# Mutations at a nanobody's interface with a LytTR family domain

The target is a LytTR family DNA-binding domain-containing protein from Bacillota, possibly a single domain of it. The site combines a largely hydrophobic N-terminal stretch with neighbouring strands, one of which offers backbone hydrogen bonds. All structures and outcomes here come from computational prediction and may differ from real binding.

Target sequence: MKMKLFELEEILPRKFVRVSKSAIVNVKHIYSVERNITSASLISFAGTHKQLYASRSYYKLLKLRLGERRFL

Starting nanobody: QVQLVESGGGSVQAGGSLRLSCAASGRTSSLYAMAWFRQAPGKERENVAVIILSGGRTYYAESVKGRFTISRDNAKNTVYLQMNSLKPEDTAVYYCAAIDLSPPVGNIKELFDYWGQGTQVTVSS

A model of the two together, with the target as the first chain:
């Protein structure tokens, strides 16, 4: 399915950030990020055992949004 | 769980108008956005219009700008698509869809988790 009219990131609230080709996360629910400079970084979430990886190319935006989190 | 039910489809001559309705029921307070999609036979499903439920911001496909208007009844969980100046190329099954952002993780390619059954719109020349 093609959403050419609306890029998905353009319509989402800023507290959601893309962390891989297929995944978005709500940064307000992130408990920790285990940074890996050379590969994917591991994200853990508050209130659940769920984990997922942020790919290296998306880490910079994730870091930025985590720094802004208290304003989101 | 959210259920979406479309209504208002039918046949109309070119240049005419139709108003589609999408009634949402269930746990609707968690919905972020609602949208209309359409699919003509043999073609890919395409986005027609989106409304962000908080604040009412709207987005339209270029092919329908100026002719179609998406709106919401604040007192009801109902979204409308007013279709004016209809053309034969608007003939399609129209689907209502919704985004629920309650989960902290989602699949970006499948953000529209809820879909209606569709309503047929036929525009004759």
């Amino acid at each position: 399915m093609k959403m050419k009219l609306f890029e998905l990131e353009e319509i989402l609230p800023r507290k959601f950030v893309r962390v891989s080709k297929s995944a978005i996360v709500n940064v307000k629910h992130i408990y920790s990020v285990e940074r890996n400079i050379t590969s994917a970084s591991l994200i853990s979430f508050a209130g659940t055992h769920k984990q997922l990886y942020a790919s290296r190319s998306y880490y910079k935006l994730l870091k930025l949004r985590l720094g802004e989190r208290r304003f989101l | 769980q959210v259920q979406l039910v479309e209504s208002g489809g039918g046949s109309v001559q070119a240049g005419g108008s139709l108003r589609l309705s999408c009634a949402a029921s269930g746990r609707t307070s968690s919905l972020y956005a609602m949208a209309w999609f359409r699919q003509a036979p043999g073609k890919e499903r395409e986005n027609v219009a989106v409304i962000i439920l908080s604040g009412g911001r709207t987005y339209y496909a270029e092919s329908v700008k100026g002719r179609f208007t998406i709106s919401r009844d604040n007192a009801k969980n109902t979204v409308y698509l007013q279709m004016n100046s209809l053309k034969p190329e608007d003939t399609a099954v129209y689907y209502c869809a919704a985004i629920d952002l309650s989960p902290p993780v989602g699949n970006i390619k499948e953000l529209f988790d809820y879909w209606g059954q569709g309503t047929q719109v036929t525009v004759s020349s």

Numbering is sequential along each chain rather than by an antibody scheme. Initially, the binder's CDR3 makes backbone hydrogen bonds from P104, G106 and I108 to target N26, I24 and S22, respectively, while binder Y32 bonds to the backbone of target I11. Every mutation is in the binder, and each design is built on and compared with the reference, the best design so far.

## 1. L101F+P103F+N107P

Judged against the starting reference, L101F+P103F+N107P confers diminished predicted binding. In the original CDR3, L101 rests against target L12, P13 and F16, while P103 and N107 only graze target F16 and S22. The variant cannot be placed reliably, so contacts offer no explanation.

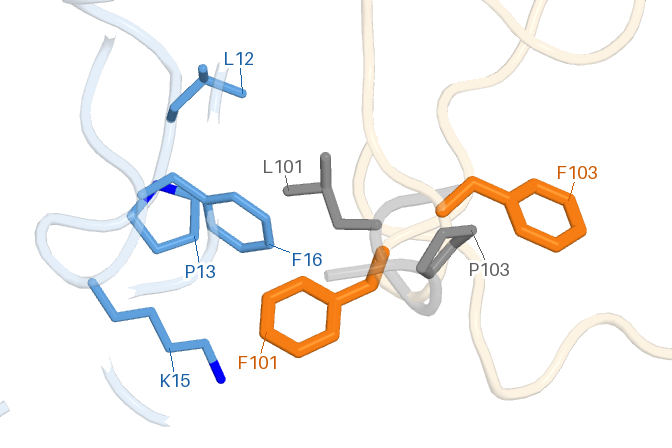
L101F and P103F, overlaid on the earlier pose near target L12, P13 and F16, with old side chains gray, new ones orange and target residues blue. Dashes in these pictures mark polar contacts in a single prediction; the text follows the consensus of the predictions, so the two can differ.

## 2. L101F+V105H+G106I

L101F+V105H+G106I is expected to weaken the complex. In the reference, binder V105 meets target F45 and L52, and G106 contributes only its backbone bond. All three CDR3 positions gain bulk, but no dependable pose shows how it is accommodated.

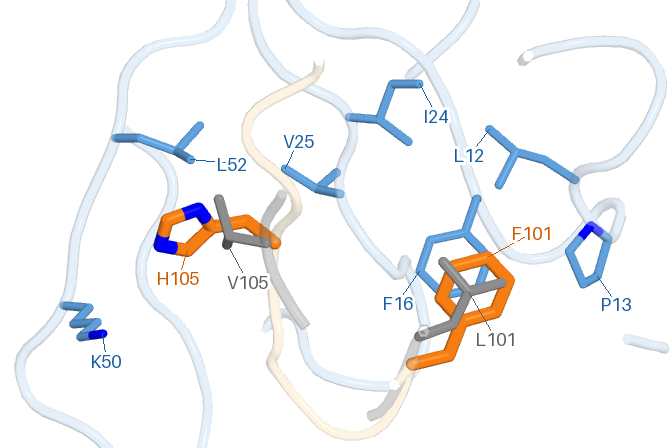
V105H and L101F near target L12, F16, V25 and L52.

## 3. V105H+G106I+N107P

For V105H+G106I+N107P, predicted binding is greatly improved. Binder H105 retains target F45 and L52 and also reaches V25 and K50. I106 keeps its backbone bond to target I24 and adds side-chain contact with it, while P107 brushes target S22 and A23. Elsewhere, binder R45 and N47 gain backbone bonds to target K2 and I52 meets target I11, although Y32 and L111 lose target L12.

The larger side chains plausibly cover more hydrophobic surface, with proline stiffening the loop. Since these mutations also occur in designs 1 and 2, the benefit seems to depend on the combination. This design becomes the reference.

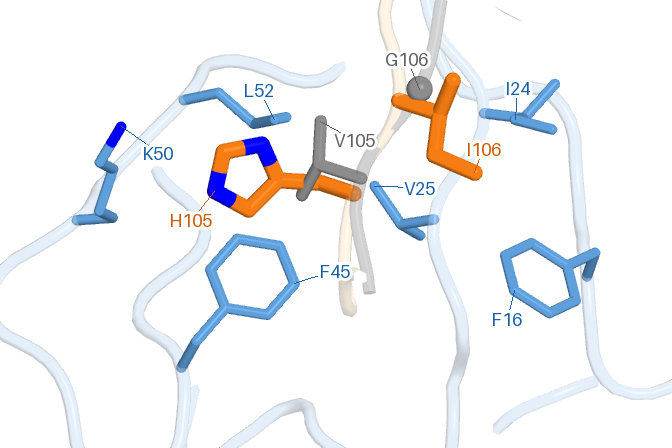
V105H and G106I with target I24, V25, F45, K50 and L52.

## 4. G55S+L101F+P103F

In the presence of G55S+L101F+P103F, predicted binding is sharply diminished. G55, in CDR2, has no stable target contact to lose, whereas L101 and P103 adjoin target F16. Serine might restrict the CDR2 turn, but the unresolved pose leaves the cause open.

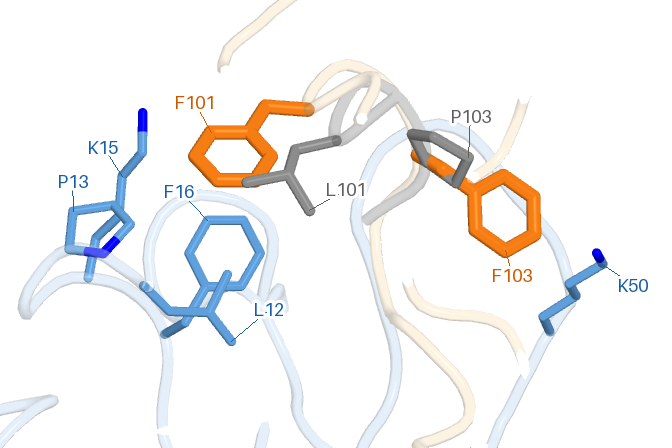
L101F and P103F beside target L12, P13 and F16.

## 5. Y32R+P103R+I108T

Carrying Y32R+P103R+I108T, the modelled complex appears far less stable than the reference. In CDR1, R32 keeps the bond to target I11 but loses P13, and R103 only skims target F16, N26 and H29. T108 gains a bond to the backbone of target K21 yet gives up isoleucine's contacts with L5, L8 and R18. The new hydrogen bonds, including one from binder Y59 to target E10, apparently cannot repay the lost nonpolar contact.

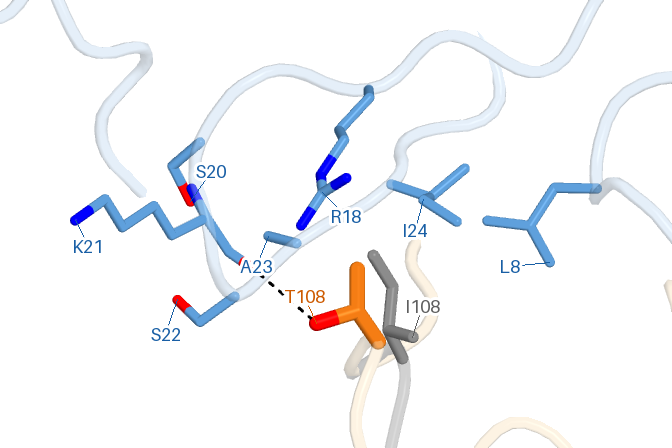
I108T among target L8, R18, K21, S22 and I24.

## 6. I99L+L101R+P103K

Relative to the reference, I99L+L101R+P103K confers much poorer predicted binding. Binder I99 lies only marginally against target I11, but the other CDR3 mutations bring positive charge toward the hydrophobic patch of target L12, P13 and F16. That mismatch is a plausible cause, though no trustworthy pose confirms it.

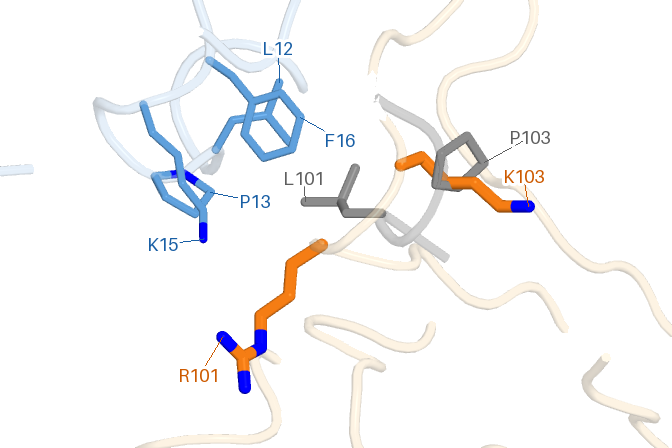
L101R and P103K near target L12, P13, K15 and F16.

## 7. I52N+P104G+F112M

I52N+P104G+F112M is expected to weaken the complex greatly. In the reference, binder I52 in CDR2 meets target I11, while P104 and F112 in CDR3 meet target H29 and M3. The variant's placement is uncertain; added polarity, a looser backbone and a missing aromatic ring could each contribute.

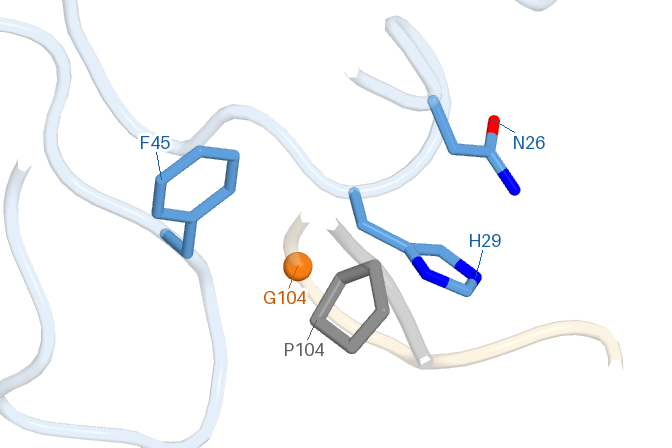
P104G near target N26, H29 and F45.

## 8. L101D+P107N+K109L

With L101D+P107N+K109L, the prediction is for binding far below the reference. Aspartate puts a charge where leucine covers target L12, P13 and F16, N107 removes the proline's constraint, and L109 replaces a lysine that scarcely reaches target M1. Burying a carboxylate is probably costly, but there is no credible pose to inspect.

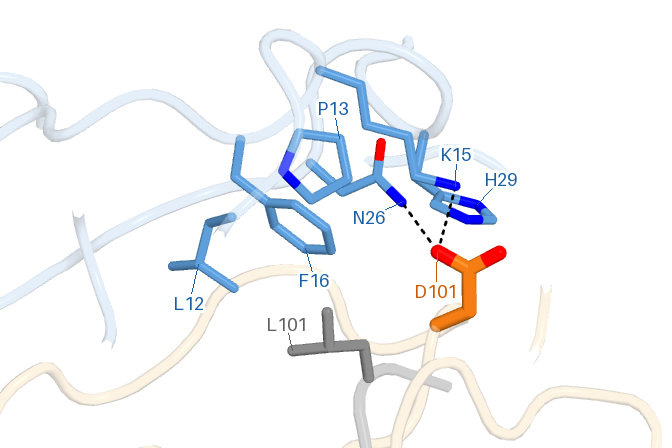
L101D beside target L12, P13 and F16.

## 9. Y32G+I52A+Y59R

When Y32G+I52A+Y59R is present, predicted binding falls steeply. All three original residues, in CDR1 and CDR2, engage target I11. Truncating two and charging the third presumably uncovers this hydrophobic side chain, although the variant has no well-defined position on the target.

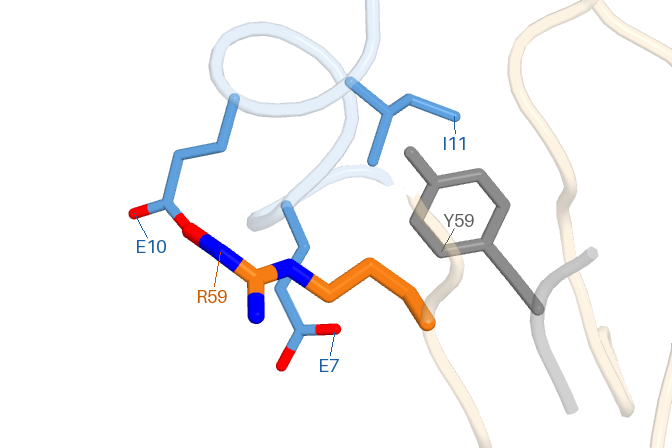
Y59R near target E7, E10 and I11.

## 10. L101F+P103F+D113A

Bearing L101F+P103F+D113A, the modelled complex appears more stable than the reference. Binder F101 preserves leucine's contacts with target L12, P13 and F16 and extends to I24. F103 lightly touches target F16 and N26, and position 113 in CDR3 makes no steady contact before or after. Binder framework residues F37 and N47 gain target M3, and Y59 gains target L5.

The aromatic ring at 101 seems to fill the patch more completely. However, both phenylalanines also occur in design 4, which has G55S instead of D113A, so context matters in a way the contacts do not explain. These mutations are carried forward in the new reference.

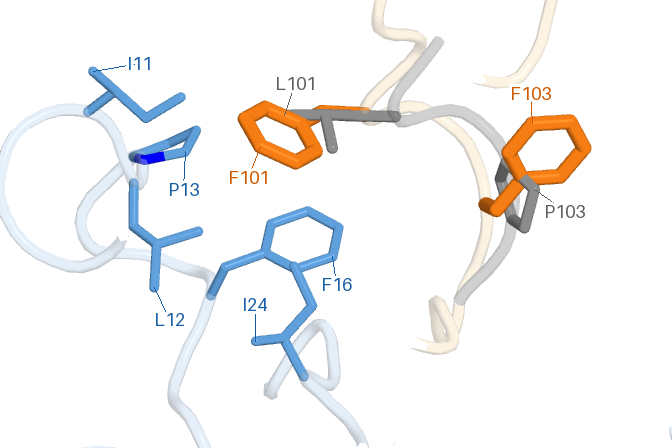
L101F and P103F with target L12, P13, F16 and I24.

## 11. S102N+H105Y+L111V

Compared with the new reference, S102N+H105Y+L111V confers greatly diminished predicted binding. Within CDR3, position 102 remains without stable contact, Y105 meets the same target residues as histidine, and V111 still touches target L8. The losses lie elsewhere: binder F37 leaves target M3, and N47 and Y59 leave target L5. This suggests a subtle shift that loosens the hold on the target's N-terminus.

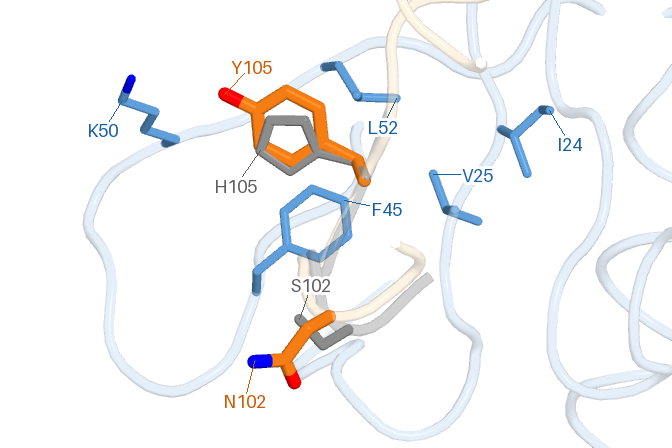
H105Y and S102N with target V25, F45, K50 and L52.

## 12. Y32T+L111F+F112L

Y32T+L111F+F112L is expected to destabilize the complex severely. Threonine shortens the side chain that spans target I11 and P13, while leucine and phenylalanine trade places opposite target L8 and M3. Shape may matter as well as hydrophobicity here, but the pose is too uncertain to tell.

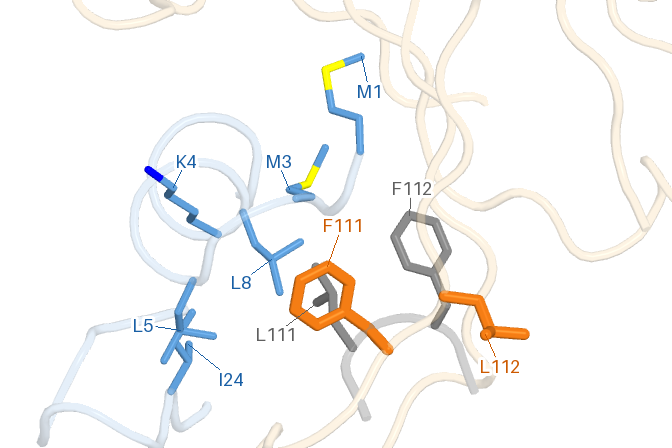
L111F and F112L near target M3, L5 and L8.

## 13. H105Y+I106W+I108Q

For H105Y+I106W+I108Q, modelled binding is much weaker than the reference. Tyrosine enlarges the ring facing target F45 and L52, tryptophan could crowd target F16 and I24, and glutamine brings an amide toward target L8 and I24. Without a reliable pose, crowding and misplaced polarity remain conjectures.

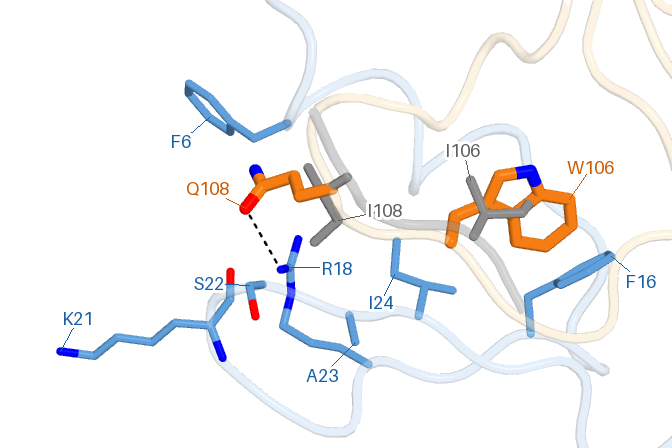
I108Q and I106W near target F16, R18, S22 and I24.

## 14. I106R+P107S+L111I

In the presence of I106R+P107S+L111I, predicted binding is heavily reduced. Binder R106 keeps the backbone bond but loses side-chain contact with target F16 and I24. S107 grazes only target S22, while I111 retains target L8 and adds I24. Binder F37, N47 and V50 also lose target M3, L5 and F6, respectively. Backbone pairing seems insufficient without the surrounding hydrophobic contact.

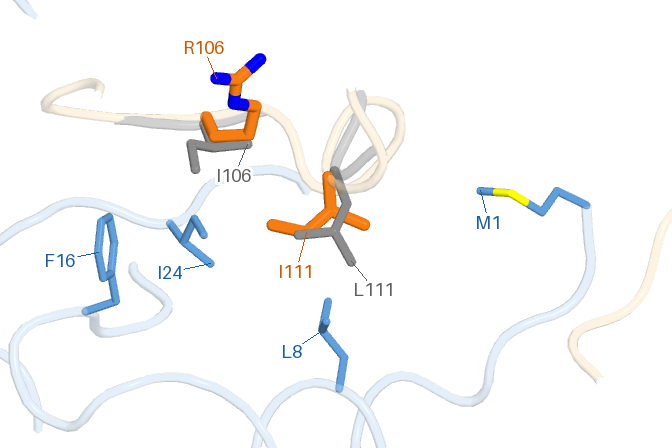
I106R and L111I with target L8, F16 and I24.

## 15. P104I+I106A+P107N

Carrying P104I+I106A+P107N, the predicted complex is far less stable. Binder I104 keeps target N26 and H29 and adds F45, but A106 retains only its backbone bond, and N107 merely brushes target S22. Although binder Y59 gains a bond to the backbone of target E10, the N-terminal losses of design 14 recur. Alanine is probably too short, and removing both prolines may loosen CDR3.

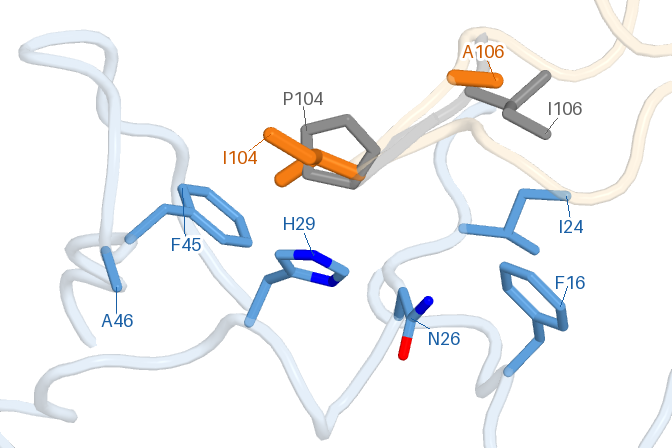
P104I and I106A with target F16, I24, H29 and F45.

## 16. F101S+S102E+I106M

Judged against the reference, F101S+S102E+I106M confers much weaker predicted binding. Binder S101 trades its whole hydrophobic patch for a backbone bond to target N26, and E102 only approaches target N26 and H29. M106 keeps target F16 and the backbone bond but no longer rests against I24. The same N-terminal contacts disappear. Again, polar gains seem a poor exchange for nonpolar coverage.

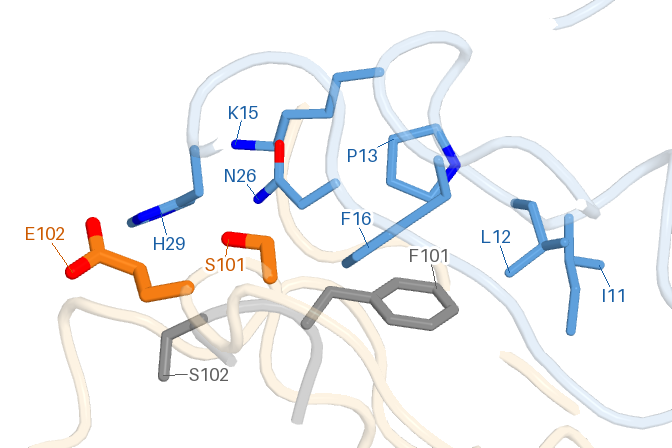
F101S and S102E near target L12, P13, F16 and N26.

## 17. Y32M+Y59I+P104L

Y32M+Y59I+P104L is expected to weaken the complex substantially. Binder M32 touches target L12, P13 and F16 but loses the hydrogen bond to I11. I59 keeps target I11 while exchanging L5 and F6 for E7 and L8, and L104 reproduces proline's contacts. Binder F37, N47 and V50 again lose their N-terminal contacts, suggesting that the tyrosines help position this side of the interface.

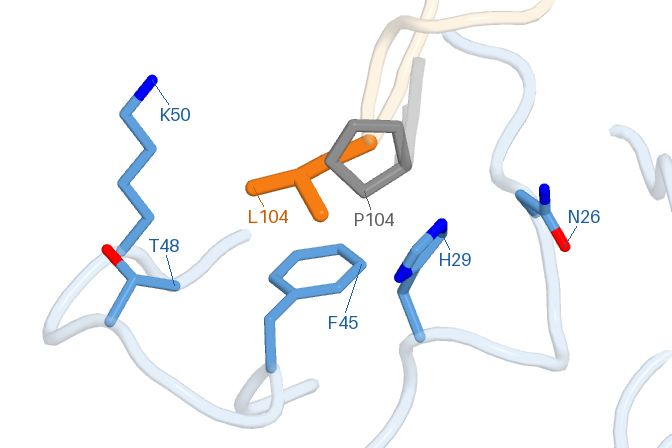
P104L beside target N26, H29 and F45.

## What the target wants from a binder

The best design is design 10, carrying L101F+P103F+V105H+G106I+N107P+D113A. Its predicted binding is far better than that of the start, although the modelled interface is only moderately confident.

Final sequence: QVQLVESGGGSVQAGGSLRLSCAASGRTSSLYAMAWFRQAPGKERENVAVIILSGGRTYYAESVKGRFTISRDNAKNTVYLQMNSLKPEDTAVYYCAAIDFSFPHIPIKELFAYWGQGTQVTVSS

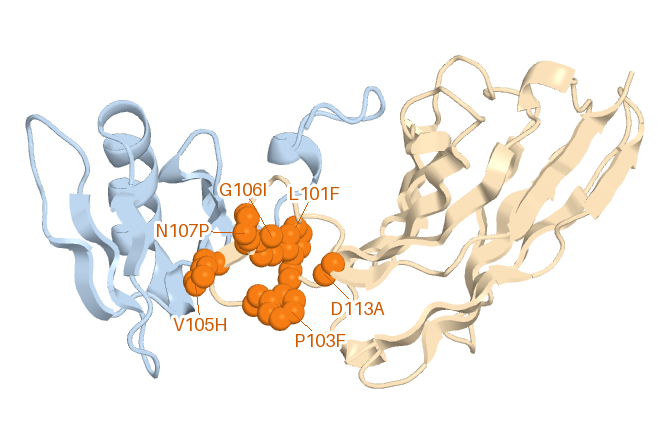
The final complex, with the target pale blue, the binder pale orange and side chains differing from the start as orange spheres.

The predictions favor a CDR3 that pairs its backbone with target S22, I24 and N26 and covers the adjacent hydrophobic surface. They favor phenylalanine at binder 101 over target L12, P13 and F16, isoleucines at 106 and 108 around target I24, histidine at 105 against target F45 and L52, and prolines at 104 and 107. Binder Y32, I52 and Y59 surround target I11, while F37, N47, V50, L111 and F112 hold the N-terminal stretch from target M3 to L8.

They disfavor small polar or charged residues at 101, charge or a large size change at 106, polar residues at 108, and replacement of Y32 or Y59. Extra hydrogen bonds do not appear to compensate for lost hydrophobic contact. Because every design changes several residues together, these preferences are inferences from combinations rather than isolated effects.